Designing an antibody Fv against a bacterial cupin

The site on this bacterial cupin type-2 domain-containing protein posed a mixed chemical problem. Its loops and strands placed nonpolar side chains beside histidines, exposed backbone and charges of both signs, so a binder had to bury greasy surface without stranding polar groups.

Target sequence: MKITRLNECEPTPVNMAGIKGVVKQVPIGKADGAPNFSIRVFTLEPGGHTPHHSHESEHLNYILEGSGVALEGDTEHAIRQGDYLLVKPHEVHQYRNTGDKPLVFMCMVPSAYE

Starting Fv: VH: EVQLVESGGGLVQPGGSLRLSCAASGFTFSGYAMNWVRQAPGKGLEWVSWIELSSRETYYADSVKGRFTISRDNAKNSLSLQMNSLRDEDTAVYYCARSNDIDYYNGLDVWGQGTTVTVSS VL: DIQMTQSPSSVSASVGDRVTITCRASQGINNNLAWYQQKPGKAPKFLIYAASRLQSGVPSRFSGSGSGTDFTLTISSLQPEDFATYYCLQIGYVTQTFGGGTKVEIK

The predicted pose of the binder on its target:
Amino acid sequence: MKITRLNECEPTPVNMAGIKGVVKQVPIGKADGAPNFSIRVFTLEPGGHTPHHSHESEHLNYILEGSGVALEGDTEHAIRQGDYLLVKPHEVHQYRNTGDKPLVFMCMVPSAYE
Amino acid sequence: EVQLVESGGGLVQPGGSLRLSCAASGFTFSGYAMNWVRQAPGKGLEWVSWIELSSRETYYADSVKGRFTISRDNAKNSLSLQMNSLRDEDTAVYYCARSNDIDYYNGLDVWGQGTTVTVSS
Amino acid sequence: DIQMTQSPSSVSASVGDRVTITCRASQGINNNLAWYQQKPGKAPKFLIYAASRLQSGVPSRFSGSGSGTDFTLTISSLQPEDFATYYCLQIGYVTQTFGGGTKVEIK
């Protein structure tokens, strides 16, 4: 059994093209013996955003802190703490922090994606 | 079958212009960021440019910035590279390549076979 | 732009040999490093992403390691189909940078 807290997970800045102000943490993943699902937590600084992209696997998301927008293609949806989101397979999406505080969300994916 | 096919290469004089195209098939083109990569004769690979799936962002290698413009037409499944003010050092095979974002671990996973640009003085 | 220094520039080896290729980044790139194989007249083939993860269909004799600035591609037992030029690619920043390449020749 693994029990951990987010502040015990190594934060990794993500500086690639199409990404701004994003830190990734992996509290539970494939390396921990989770063969089917991984849990990642992303922290977006004010003005930060994830890639505007699509991928084969669905993502299950939960907004832990803050507010912003989720793009479905080019359509904006307001999101805030307590929201659950499903990104379907191949669905074009992006998360943007439009607020002045960190936007923090949990993202669960199949471990094979990872 | 996932496929990328480049076209538009040819012979051009220094200072001239050329437009390259890349036709995509077998995947949802509008769901992927795209790249141009080049390789001069007998030399290594050089990344040239990247474009976001909705054209909201573009990035260029310093060697081509201000001279080359990447663009895409998602309705036609096509990627383009407009090359202006061409120089001898731009002589290369130009590849179109797809970005695959595997949990933010990007790689160029699908490549075309390339189109040749020759800039001769 | 991030500079990638790849070494050696070439290596001659026999079938069955262990071959090691290195790349060094001028700045930290975490594990945002990919490896490619290119045969003459062909487009590059994607081998490894995230420094150490094998792309689907890549033989297990290929392995990658490293993080930060220093990275290694290893071919544990060289096969005739492995003679090619190998490139690393950093993708940790908004611009991307290939290493200079390593030509692997069969003796």

Every structure and binding outcome here was computed rather than measured. Numbering runs sequentially along each chain, following no antibody scheme. Binder residues are marked heavy or light, and all others belong to the target.

The first design carried heavy p.Leu53Gln + heavy p.Tyr104Gln. The leucine had rested against target His52, His53 and Val92, and the tyrosine against Ile19, Phe42 and Pro51. With both in place, the binder was predicted to fall far below the starting Fv. No reliable pose emerged, but polar amides plausibly made poor substitutes for these packing side chains.

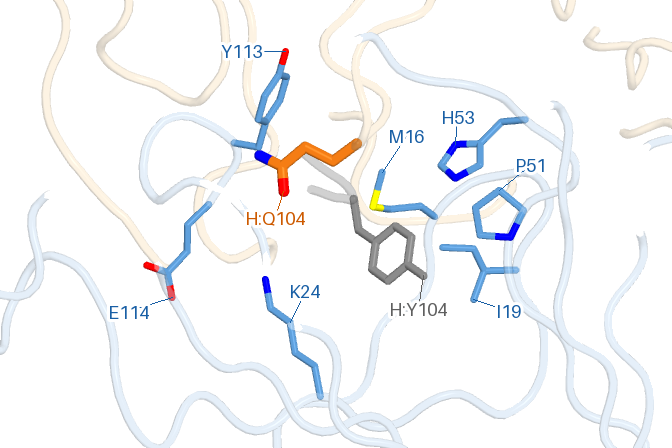
Heavy p.Tyr104Gln, old side chain gray and new orange, with target Ile19 and Pro51 in blue. Dashes in these pictures mark polar contacts in a single prediction; a bond that most other predictions lack is treated as absent in the text.

Next came heavy p.Glu52Lys + heavy p.Asn106Trp. The glutamate had hydrogen-bonded to target His52, while the asparagine grazed Met16. The modelled binder appeared to underperform the running best badly. Its placement was uncertain, leaving charge reversal and added bulk as possible causes.

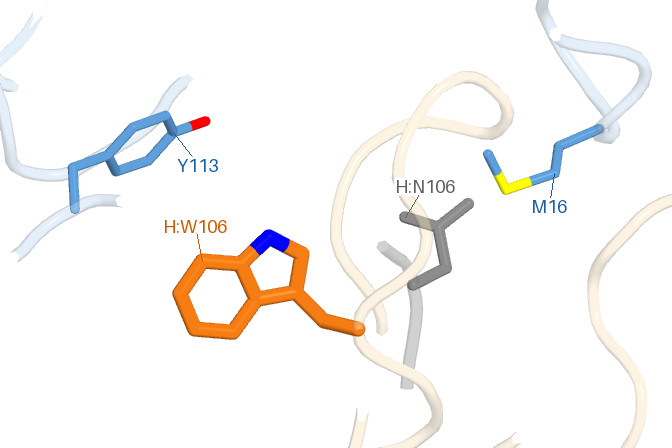
Heavy p.Asn106Trp, laid onto the earlier pose, with target Met16 and Tyr113.

Heavy p.Trp50Ile + light p.Val94His replaced two residues touching target Ala17, the tryptophan also covering Gly18. Per the model, the pair probably lowered affinity sharply. No dependable complex resulted, though losing a broad ring against this small-residue loop may have contributed.

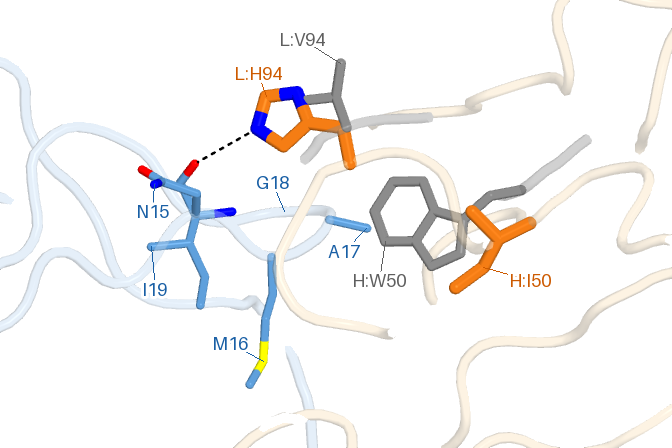
Heavy p.Trp50Ile + light p.Val94His with target Ala17 and Gly18.

Heavy p.Asp103Phe changed an aspartate that paired with target Arg40, touched Tyr113 and lay near the like-charged Glu114. This binder was predicted to underperform the running best. The phenylalanine settled against Ile19, Phe42, Pro51 and His53, while heavy Tyr104 lost Phe42 and Pro51. The mutation apparently sacrificed a salt bridge only to compete with its neighbour.

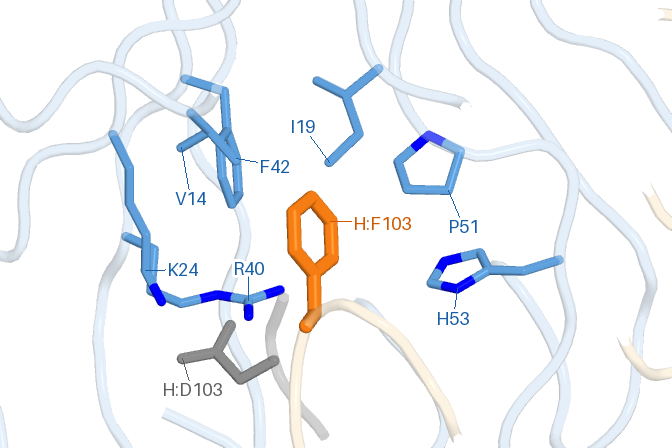
Heavy p.Asp103Phe with target Arg40, Phe42 and Pro51.

In light p.Asn30His + light p.Val94Pro, the asparagine had touched target Thr12 and hydrogen-bonded to the Pro13 backbone, and the valine had met Ala17. The modelled binder appeared to outbind the running best and replaced it. Both packing contacts persisted without the hydrogen bond, so contacts did not explain the gain. Proline may have stiffened CDR-L3, but neither mutation was tested alone.

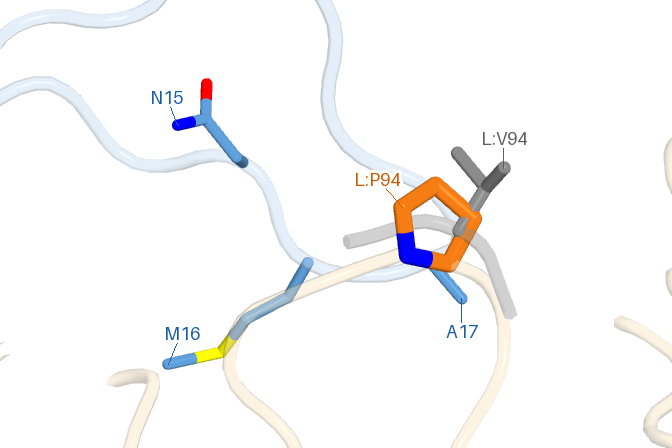
Light p.Val94Pro with target Asn15, Met16 and Ala17.

Heavy p.Tyr104Phe + light p.Tyr93Asp altered one tyrosine lying against target Met16, Phe42 and Pro51, and another skimming Asn15 to Ala17. Per the model, affinity probably stayed about the same, and neither mutation was kept. The phenylalanine held those contacts and added Val14 and Ile19, while the aspartate remained peripheral. The ring at heavy 104 seemed to matter more than its hydroxyl.

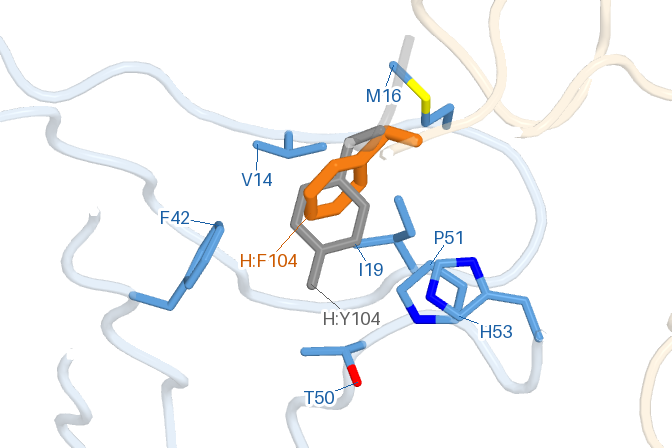
Heavy p.Tyr104Phe with target Ile19, Phe42 and Pro51.

Heavy p.Ile102His changed a CDR-H3 residue that leaned on target Tyr113. With it in place, the binder was predicted to outperform the running best, and the mutation was carried forward. Histidine retained the packing and hydrogen-bonded to the backbone of Ala112 and Tyr113, probably satisfying polar groups that isoleucine could not.

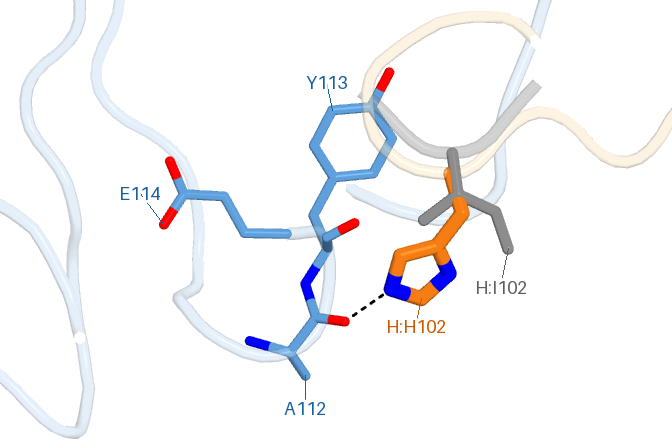
Heavy p.Ile102His with target Ala112 and Tyr113.

Light p.Pro94Tyr replaced a proline that by then only brushed target Asn15 to Ala17. The modelled binder appeared to underperform the running best. The tyrosine reached Met16, but light Tyr93 lost Asn15, suggesting that extra bulk or lost rigidity had unsettled CDR-L3.

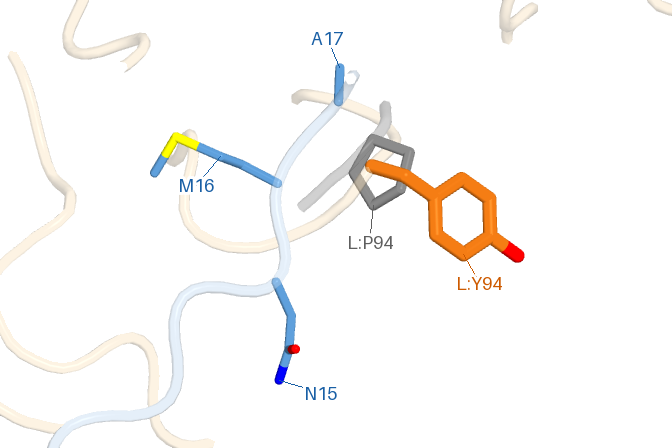
Light p.Pro94Tyr with target Asn15 and Met16.

In heavy p.Asn106Ala + light p.Tyr93Asp, the asparagine had lacked a consistent partner, and the tyrosine had rested on target Asn15. Per the model, the pair probably lowered affinity. The alanine grazed Met16, the aspartate made a backbone-to-backbone hydrogen bond with Asn15, and heavy Arg56 lost its packing against His52. Since this aspartate had been tolerated earlier, the asparagine may have helped shape CDR-H3.

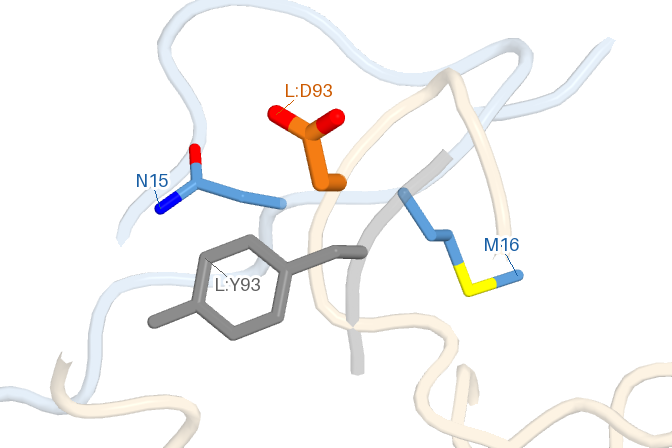
Light p.Tyr93Asp with target Asn15 and Met16.

Heavy p.Asp103Val + light p.Arg53Asp followed. The aspartate had formed salt bridges with target Lys24 and Arg40, and the arginine had hydrogen-bonded to the Glu114 backbone. The binder was predicted to trail the running best by a wide margin, with no trustworthy pose. Removing the bridges and placing an acid near Glu114 could both have been costly.

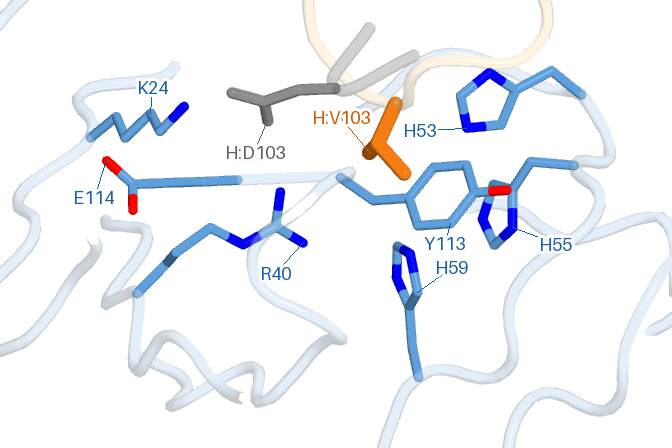
Heavy p.Asp103Val with target Lys24 and Arg40.

Heavy p.Trp50Tyr + heavy p.Leu53Thr changed the tryptophan on target Ala17 and the leucine on His52, His53 and Val92. The modelled binder appeared much weaker than the running best. Tyrosine kept Ala17, and threonine hydrogen-bonded to His52 but gave up His53 and Val92, while heavy Glu52 lost its bond to His52. The new polar contacts probably could not repay these losses.

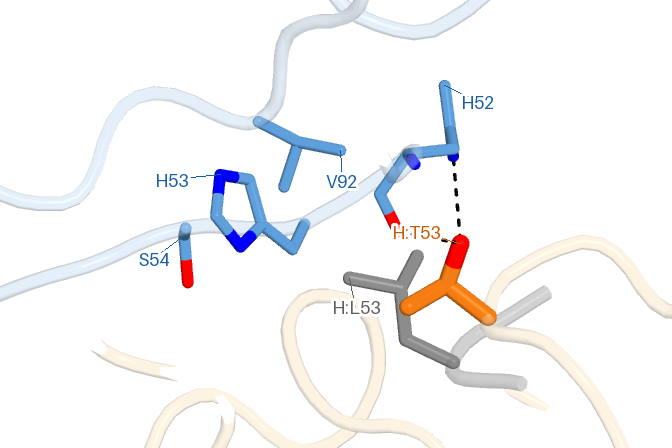
Heavy p.Leu53Thr with target His52, His53 and Val92.

Heavy p.His102Ile + heavy p.Gly107Asp reverted the histidine bonded to target Ala112 and Tyr113 and replaced a glycine with no regular contact. Per the model, this probably reduced affinity. Isoleucine scarcely reached Tyr113, and aspartate found no steady partner. The result fitted a role for the histidine's hydrogen bonds, although replacing glycine may also have strained the loop.

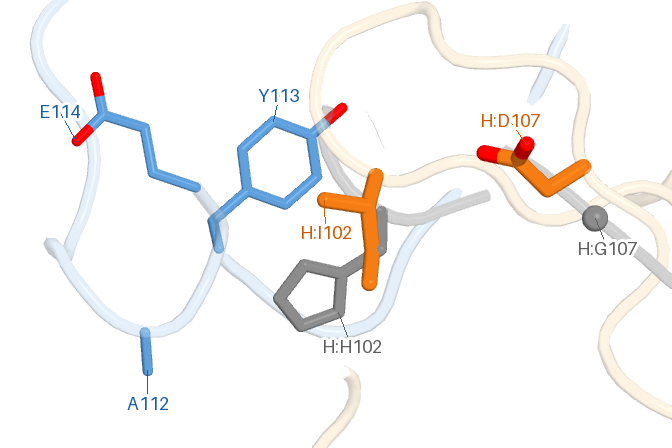
Heavy p.His102Ile + heavy p.Gly107Asp with target Ala112 and Tyr113.

In heavy p.Asp101Tyr + light p.Asn32Gln, the aspartate had touched and hydrogen-bonded to target His53, and the asparagine had brushed Met16. The binder was predicted to outperform the running best greatly and took its place. Tyrosine lay against Met16, Ala17, Ile19, Pro51 and His53, hydrogen-bonding to the Ala17 backbone and, through its own backbone, to Tyr113. The longer glutamine bonded to the Pro13 backbone and pressed against Met16. Either or both could have helped by combining nonpolar burial with backbone recognition.

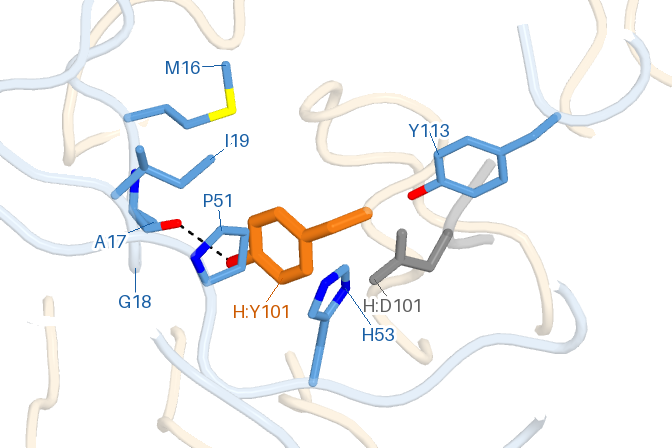
Heavy p.Asp101Tyr with target Met16, Ala17, Ile19, Pro51 and His53.

Light p.Tyr93Leu exchanged a residue then in glancing contact with target Asn15 to Ala17. The modelled binder appeared to match the running best, which was retained. Leucine made equally faint contact, suggesting that this side chain contributed little.

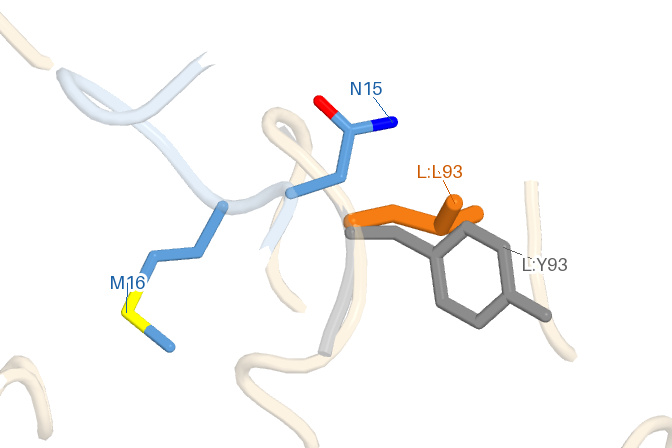
Light p.Tyr93Leu with target Asn15 and Met16.

Heavy p.Tyr104Phe + light p.Ile91Leu changed the ring against target Ile19, Val22, Phe42, Thr50 and Pro51, and the isoleucine against Met16. Per the model, affinity probably fell steeply. Phenylalanine kept the ring's contacts, but leucine hardly met Met16, light His30 lost Thr12, and light Gln32 lost its bond to Pro13. Given the earlier tolerance of phenylalanine, altered branching at light 91 was the likelier cause, though it was not isolated.

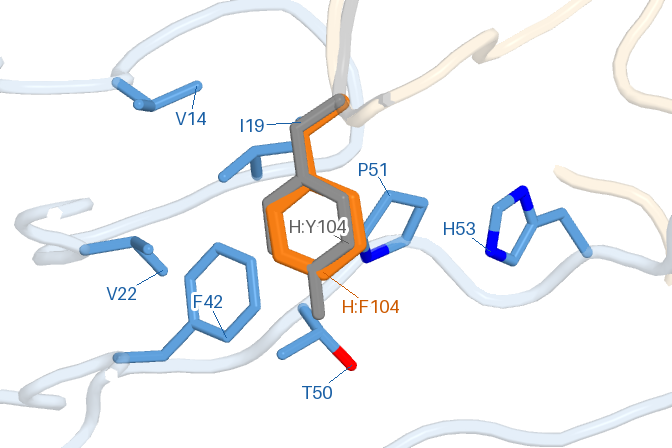
Heavy p.Tyr104Phe with target Ile19, Val22 and Phe42.

Heavy p.Trp50Ile + light p.Ile91Val replaced the tryptophan over target Ala17 and Gly18 and the isoleucine on Met16. The modelled binder appeared to underperform the running best severely. Heavy Ile50 held only Ala17, the valine merely skimmed Asn15 and Met16, and hydrogen bonds to target His52 and Ser54 disappeared. The smaller side chains may have loosened the fit around the Met16 loop.

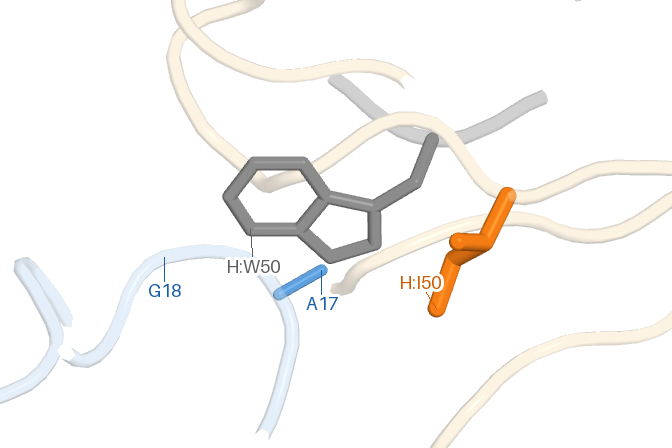
Heavy p.Trp50Ile with target Ala17 and Gly18.

In heavy p.Glu57Leu + heavy p.Tyr101His, the glutamate had grazed target Gly18 and His49, while the tyrosine had spanned from the Met16 loop to Pro51 and His53. Per the model, the pair probably cut affinity greatly. Leucine rested on Gly18, and histidine turned to bond with the backbone of target Ser54 and His55. Vacating the surface that tyrosine had covered was a plausible cause.

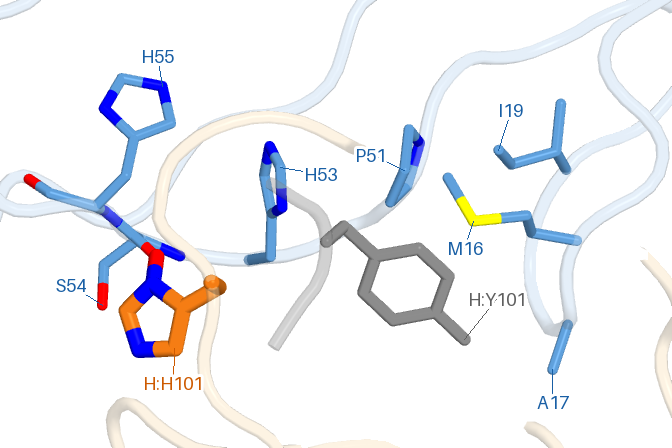
Heavy p.Tyr101His with target Met16, Pro51, Ser54 and His55.

The best design overall carried heavy p.Asp101Tyr + heavy p.Ile102His + light p.Asn30His + light p.Asn32Gln + light p.Val94Pro. It was predicted to bind far better than the starting Fv, through a confidently modelled interface.

Final Fv: VH: EVQLVESGGGLVQPGGSLRLSCAASGFTFSGYAMNWVRQAPGKGLEWVSWIELSSRETYYADSVKGRFTISRDNAKNSLSLQMNSLRDEDTAVYYCARSNYHDYYNGLDVWGQGTTVTVSS VL: DIQMTQSPSSVSASVGDRVTITCRASQGIHNQLAWYQQKPGKAPKFLIYAASRLQSGVPSRFSGSGSGTDFTLTISSLQPEDFATYYCLQIGYPTQTFGGGTKVEIK

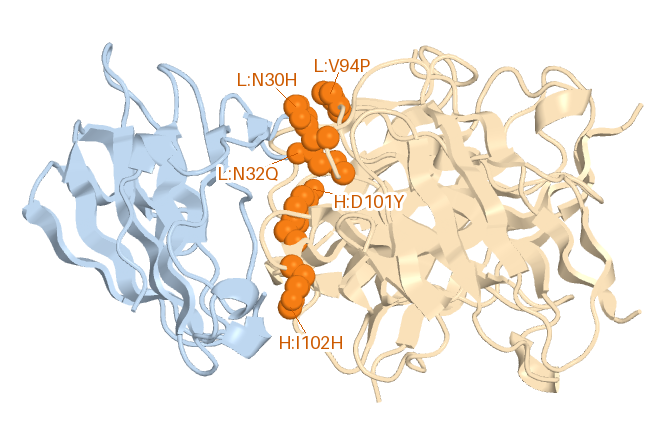
The final complex, target pale blue and binder pale orange, with side chains that differ from the start as orange spheres.

The predictions favored a binder centred on CDR-H3: tyrosine at heavy 101 spanning target Met16, Ile19 and Pro51, histidine at heavy 102 bonding to the Tyr113 backbone, aspartate at heavy 103 pairing with Lys24 and Arg40, and an aromatic ring at heavy 104 against Phe42. On evidence from paired mutations, they also favored surrounding the Met16 loop with broad heavy Trp50, branched light Ile91 and hydrogen-bonding light Gln32, and meeting target His52 with acidic heavy Glu52 and nonpolar heavy Leu53. Light 93 tolerated some variation, while light 94 did better with proline than with tyrosine. The predictions disfavored designs that removed the acid at heavy 103, reversed interface charges, shrank or reshaped the side chains at heavy 50 and light 91, or traded nonpolar packing for polar groups.